# Mutating a minibinder against a Helicobacter bilis protein

The target is a PKD domain-containing protein from Helicobacter bilis.

Target sequence: MEKGANNGFYTDFDTTILEIYATKSVIAIDEVIGFHIVTSIELVEVEWDFGDGEVSSQKDNILKSFSKEGSYNVRLKALVEVENKDYINDKSQDKFVMKEYFRDLEILVC

Starting binder: SETVTYTVTAKDGETVTVTIPKELLEKPDKEEKAEMIVDQIYKALKKFGKDDELKNLMFKLVKNNLKNKSLEERQFLLQPIIVEALRLIEEENQ

All structures and binding effects here are model predictions, and experiments might show something different.

## 1. Position 61

Problem: Which direction does binding move with glutamate in place of the binder's Leu61?

Solution: Sharply downward, by prediction. Leu61, on helix 3, rests against the target's Ile17 and Ser40, while the mutant cannot be placed reliably on the target. A charge is probably costly beside the hydrophobic Ile17. Leucine stays.

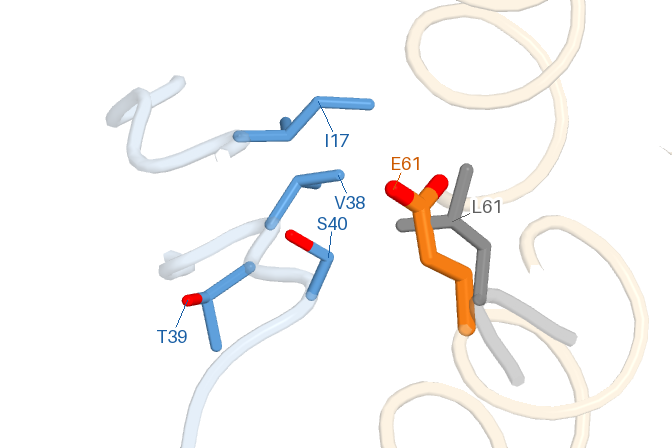
Glutamate in place of Leu61, overlaid on the earlier pose near Ile17 and Ser40, with the old side chain gray, the new one orange and target residues blue. These views use one predicted model apiece and draw its polar contacts as dashes; a bond that most other predictions lack is treated as absent in the text.

## 2. Position 76

Problem: Might asparagine in place of Phe76 make this a weaker binder?

Solution: Yes, it is predicted to be far weaker. The helix 4 phenylalanine lies against the target's Thr23 and His36, and no dependable pose emerges without it. Small, polar asparagine presumably cannot cover the same surface, so phenylalanine remains.

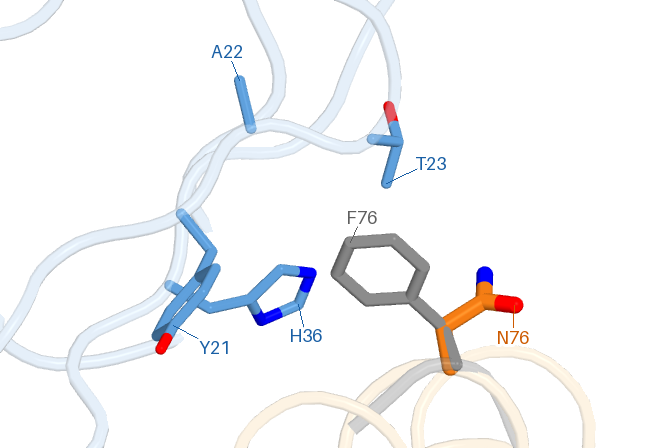
Asparagine in place of Phe76, overlaid on the earlier pose near the target's Thr23 and His36.

## 3. Position 69

Problem: If we introduce alanine in place of the binder's Lys69, does binding go down?

Solution: Yes, predicted binding drops. This loop lysine forms a salt bridge with the target's Asp60, which alanine cannot do. The mutant's pose is uncertain, but the missing charge pair is a likely cause. We keep lysine.

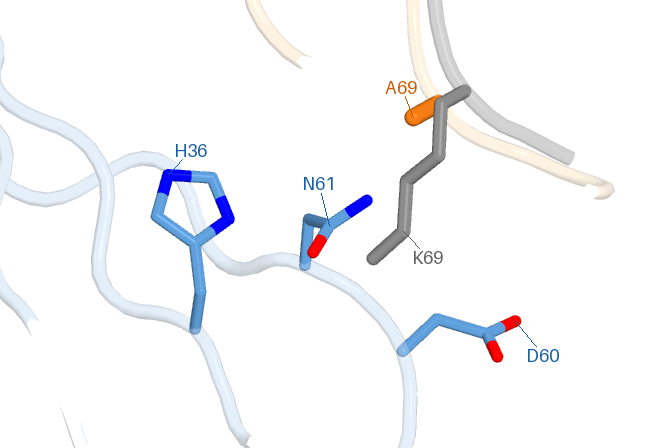
Alanine in place of Lys69, with the target's His36, Asp60 and Asn61.

## 4. Position 91

Problem: Does lysine in place of the binder's Glu91 reduce binding?

Solution: No, it increases computed binding, and this mutant becomes the best design so far. Neither residue makes a lasting target contact from this helix 4 position, and the binder's Pro80 loses touch with the target's Val38, so the contacts leave the gain unexplained. A positive charge may simply suit the neighborhood of the target's Asp14.

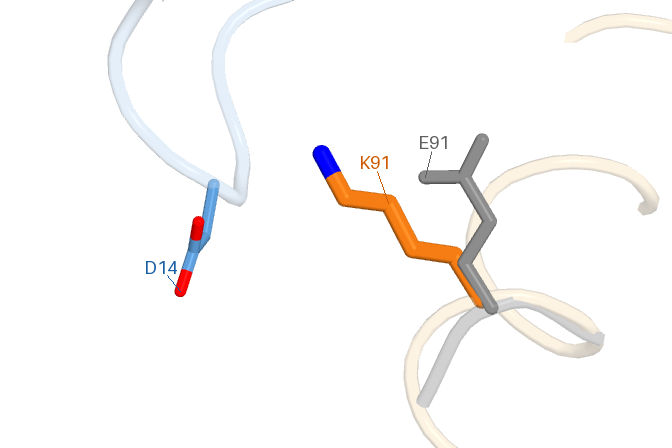
Lysine in place of Glu91 near the target's Asp14, with the old binder overlaid on the new pose.

## 5. Position 61

Problem: With alanine in place of Leu61, does the binder retain less affinity than the best design so far?

Solution: Yes, far less in the model. Alanine still touches the target's Ser40 but no longer reaches Ile17. Nearby, the binder's Leu57 picks up the target's Thr16 and Ser40, while its Phe76 loses the target's His36. Since alanine is uncharged, position 61 seems to need bulk as well as nonpolar character. Leucine stays.

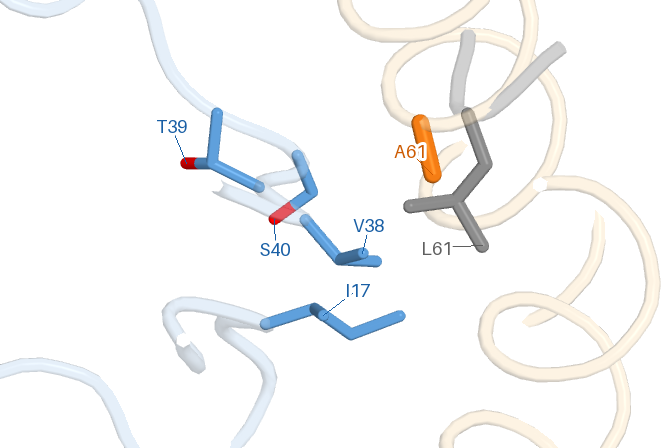
Alanine in place of Leu61, with the target's Ile17, Val38, Thr39 and Ser40.

## 6. Position 64

Problem: Can you tell whether arginine in place of the binder's Asn64 compromises binding?

Solution: It doesn't; it strengthens predicted binding. From helix 3, asparagine only grazes the target's Thr39, Ser40 and Ile41. Arginine settles against them and forms a salt bridge with the target's Glu42. Its long chain and positive tip probably both help, and this is now the best design so far.

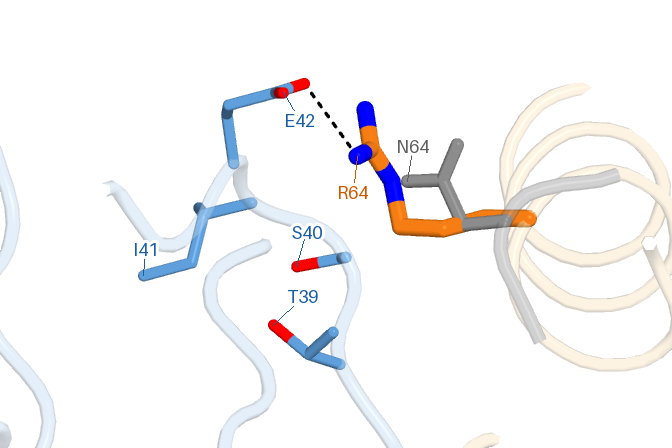
Arginine in place of Asn64, with the target's Thr39, Ser40, Ile41 and Glu42.

## 7. Positions 69, 84 and 88

Problem: Which way does binding move when the binder has arginine in place of Lys69, aspartate in place of Glu84 and isoleucine in place of Leu88?

Solution: Steeply downward in the prediction, with no trustworthy pose. Beforehand, Lys69 pairs with the target's Asp60. On helix 4, Glu84 forms a salt bridge with the target's Lys3 and a hydrogen bond with its Tyr21, while Leu88 lies against the target's Thr15 and Ile17. Each mutation preserves chemical character but changes reach or shape, which may spoil the fit. We cannot single one out, and none is kept.

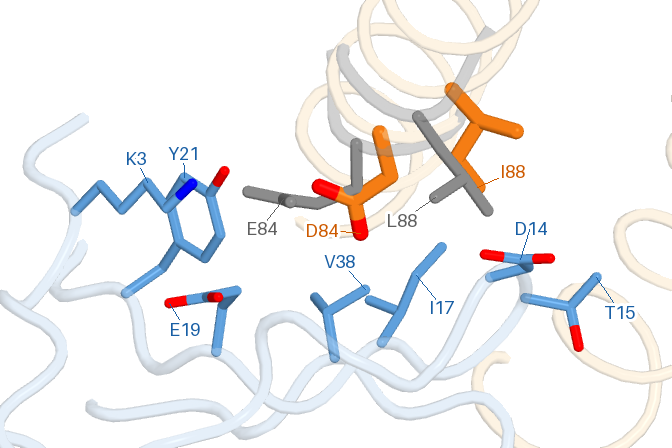
Aspartate in place of Glu84 and isoleucine in place of Leu88, overlaid on the earlier pose near the target's Lys3, Thr15, Ile17 and Tyr21.

## 8. Position 80

Problem: Would serine in place of Pro80 make this a weaker binder?

Solution: Yes, much weaker, as modelled. The helix 4 proline nestles against the target's Met1 and Tyr21, whereas serine keeps only Tyr21. The binder's Phe76 and Gln79 also lose Met1, and new contacts with the target's Phe13 and Thr15 do not compensate. Proline's rigid, nonpolar ring may both fill space and shape the helix. It stays.

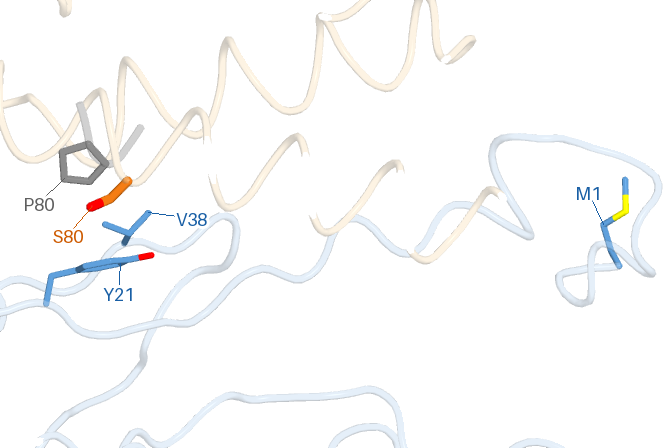
Serine in place of Pro80, with the target's Met1, Tyr21 and Val38.

## 9. Positions 60, 61 and 77

Problem: If we give the binder arginine in place of Lys60, alanine in place of Leu61 and proline in place of Leu77, does binding go down?

Solution: Yes, computed binding falls steeply, and the pose is unresolved. The original residues meet the target's Ser40 (Lys60), Ile17 and Ser40 (Leu61), and His36 (Leu77). Alanine at 61 is already very damaging alone, and proline could distort helix 4, though its share is unknown. The combination is dropped.

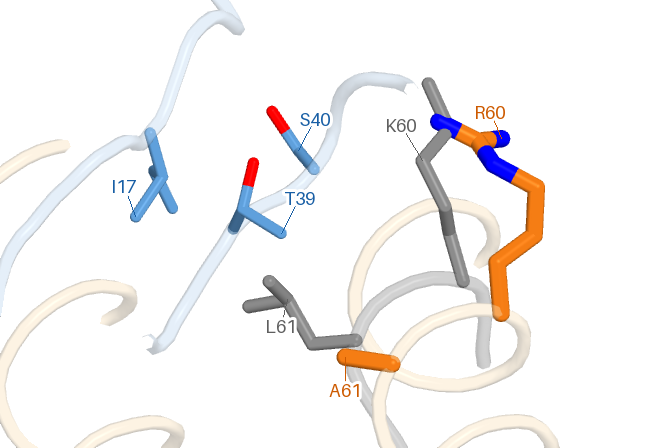
Arginine in place of Lys60 and alanine in place of Leu61, overlaid on the earlier pose near the target's Ile17, Thr39 and Ser40.

## 10. Position 61

Problem: Does valine in place of the binder's Leu61 reduce binding?

Solution: Yes, it reduces predicted binding. Like alanine, valine keeps the target's Ser40 and misses Ile17. The binder's Glu84 also stops resting against the target's Glu19 and Tyr21. Valine is hydrophobic but apparently too short, so leucine remains.

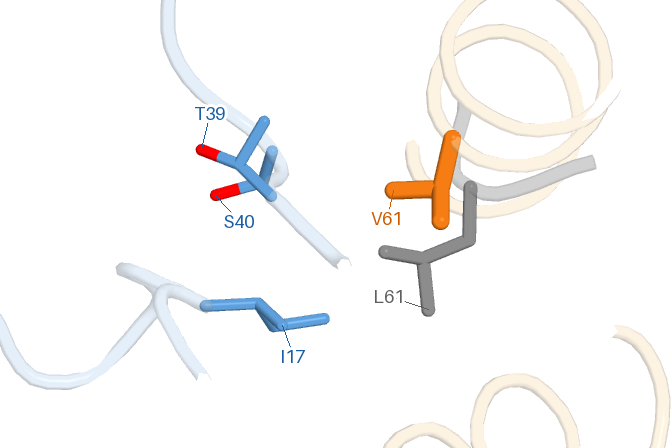
Valine in place of Leu61, with the target's Ile17, Thr39 and Ser40.

## 11. Position 28

Problem: With glycine in place of Pro28, does the binder retain less affinity than the best design so far?

Solution: No, it is expected to retain about the same. Neither residue engages the target from this loop, which probably explains the tolerance. Elsewhere the binder loses contact with the target's Met1 and gains some with Phe13, Thr15 and Tyr21. The mutation is not carried forward.

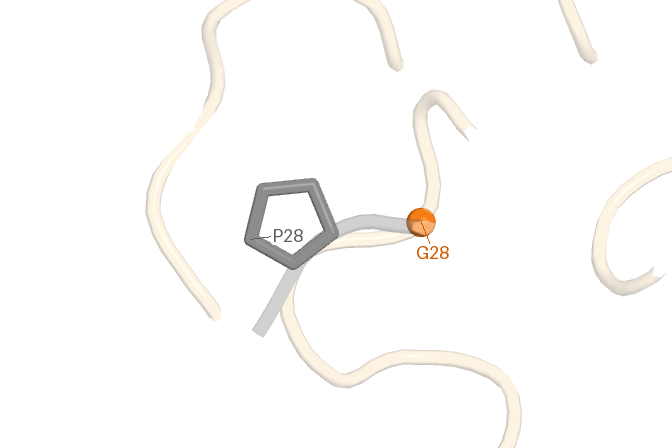
Glycine in place of Pro28, with the old binder overlaid on the new pose and no target residue close enough to draw.

## 12. Position 60

Problem: Can you tell whether arginine in place of the binder's Lys60 compromises binding?

Solution: No, modelled binding is essentially intact. Lysine leans on the target's Ser40 from helix 3, while arginine hydrogen-bonds to that residue's backbone, seemingly an even trade. This suggests that the other mutations drive the loss in mutant 9. We stay with lysine.

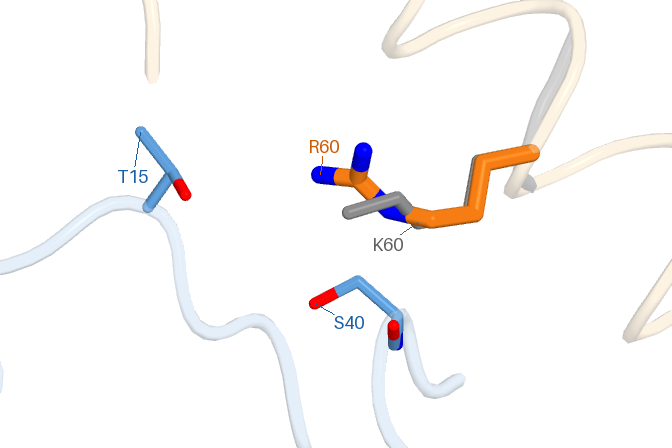
Arginine in place of Lys60, with the target's Thr15 and Ser40.

## 13. Positions 76, 84 and 87

Problem: Which direction does binding move when the binder has leucine in place of Phe76, lysine in place of Glu84 and glutamate in place of Arg87?

Solution: Downward, by prediction. All three sit on helix 4. Phe76 covers the target's Met1, Thr23 and His36, but leucine merely brushes Met1. Lys84 turns an unfavorable approach to the target's Glu19 into a salt bridge, yet loses the hydrogen bond to the target's Tyr21 and faces a like charge in its Lys3. Arg87 also sits near that Lys3, whereas Glu87 has no persistent contact. The losses seem to outweigh the gains, though no mutation is isolated. None is kept.

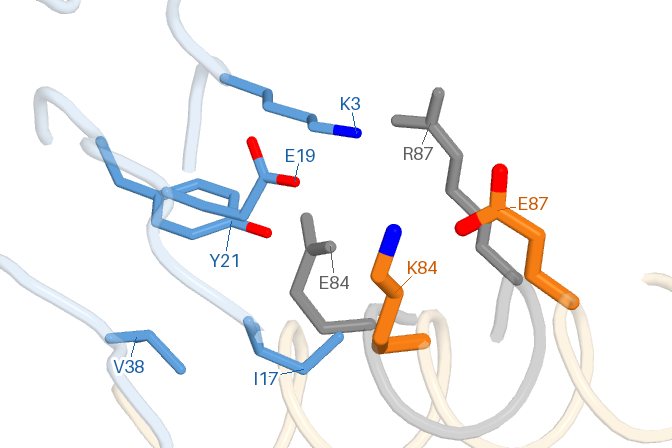
Lysine in place of Glu84 and glutamate in place of Arg87, with the target's Lys3, Ile17, Glu19 and Tyr21.

## 14. Positions 27, 58 and 61

Problem: Might methionine in place of Lys27, isoleucine in place of Met58 and phenylalanine in place of Leu61 make this a weaker binder?

Solution: Not weaker; it is predicted to be stronger, and becomes the best design so far. Loop position 27 and helix 3 position 58 make no regular target contact before or after. Phe61 keeps the target's Ile17 and Ser40 and extends to Val38 and Thr39. The binder's Arg87 also gains a salt bridge with the target's Glu19. A larger hydrophobic side chain fits the trend at 61, but credit belongs to the three mutations together.

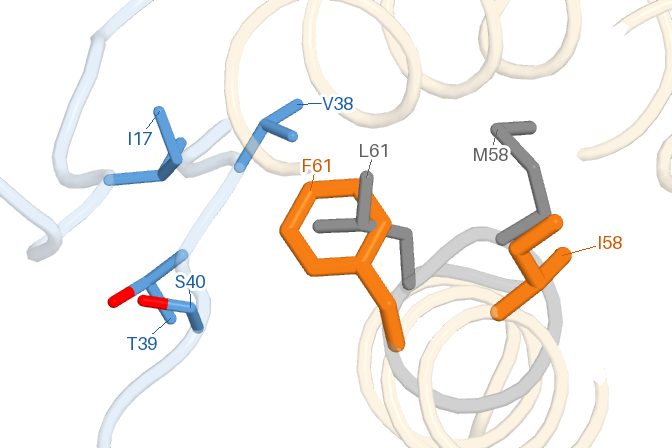
Phenylalanine in place of Leu61 and isoleucine in place of Met58, with the target's Ile17, Val38, Thr39 and Ser40.

## 15. Position 77

Problem: If we introduce serine in place of the binder's Leu77, does binding go down?

Solution: Yes, computed binding drops sharply. Leucine presses against the target's His36 from helix 4, and serine hardly reaches it. Binder contacts with the target's Met1 and Thr15 also fall away. The histidine ring appears to need a substantial nonpolar partner, so leucine stays.

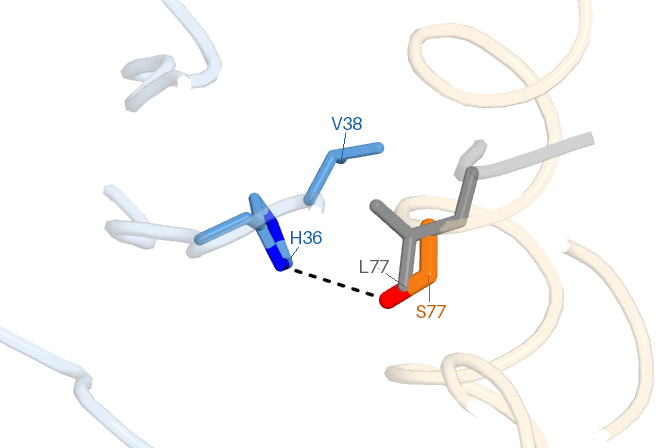
Serine in place of Leu77, with the target's His36 and Val38.

## 16. Position 49

Problem: Does threonine in place of the binder's Gly49 reduce binding?

Solution: Yes, the model says it does. Neither residue has a stable target contact, so the interface offers no clear explanation. This loop may need a backbone conformation that glycine adopts more easily than branched threonine. Glycine remains.

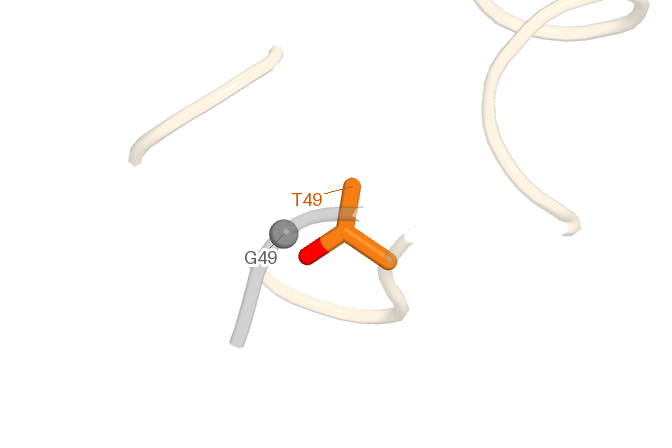
Threonine in place of Gly49, with no target residue close enough to draw.

## 17. Position 83

Problem: With glutamine in place of Val83, does the binder retain less affinity than the best design so far?

Solution: No, predicted affinity is about the same. The helix 4 valine only skims the target's Tyr21, so little seems lost when glutamine makes no sustained contact. Elsewhere, new hydrogen bonds to the target's Asp60 and His36 accompany a lost contact with its Thr23. The mutation is not adopted.

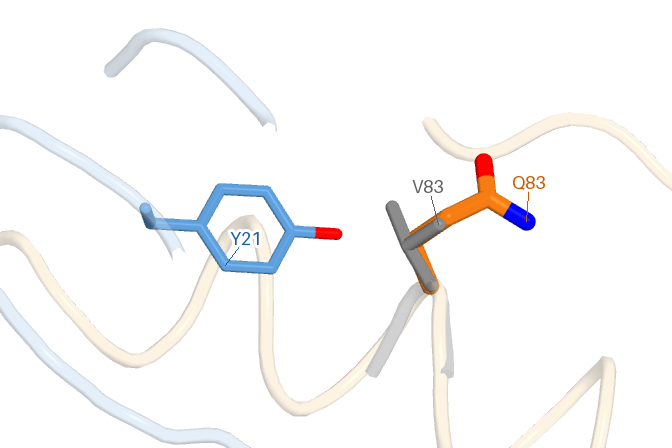
Glutamine in place of Val83, with the target's Tyr21.

## What this target wants

The best design overall is mutant 14, carrying Met27, Ile58, Phe61, Arg64 and Lys91. It has a confidently modelled interface and is predicted to bind far better than the starting design.

Final binder: SETVTYTVTAKDGETVTVTIPKELLEMPDKEEKAEMIVDQIYKALKKFGKDDELKNLIFKFVKRNLKNKSLEERQFLLQPIIVEALRLIEKENQ

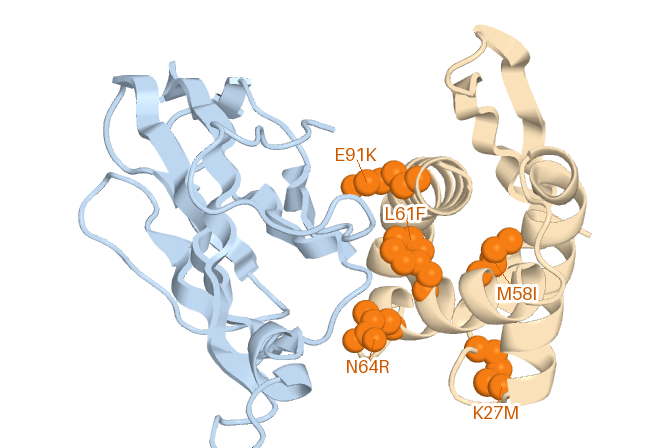
The final complex, with the target pale blue, the binder pale orange and side chains that differ from the start as orange spheres.

The predictions favor nonpolar packing from helices 3 and 4. Binder position 61 needs a large hydrophobic side chain that reaches the target's Ile17. The binder's Phe76 and Leu77 cover the target's His36, and its Pro80 fits against the target's Met1 and Tyr21.

Around this packing, the predictions favor positive charges near acidic target residues: binder Arg64 with Glu42, and binder Lys69 with Asp60. Lysine is also preferred at 91, where it ends up hydrogen-bonding to the backbone of the target's Asp14 and Thr16. The binder's Glu84, which meets the target's Lys3 and Tyr21, looks worth keeping, although it is only changed in combinations.

Binder positions 28, 60 and 83 tolerate the mutations tried. The predictions argue against small or polar residues at 61, 76, 77 and 80, against removing the charge at 69, and against assuming that a residue away from the interface, such as the binder's Gly49, is free to change.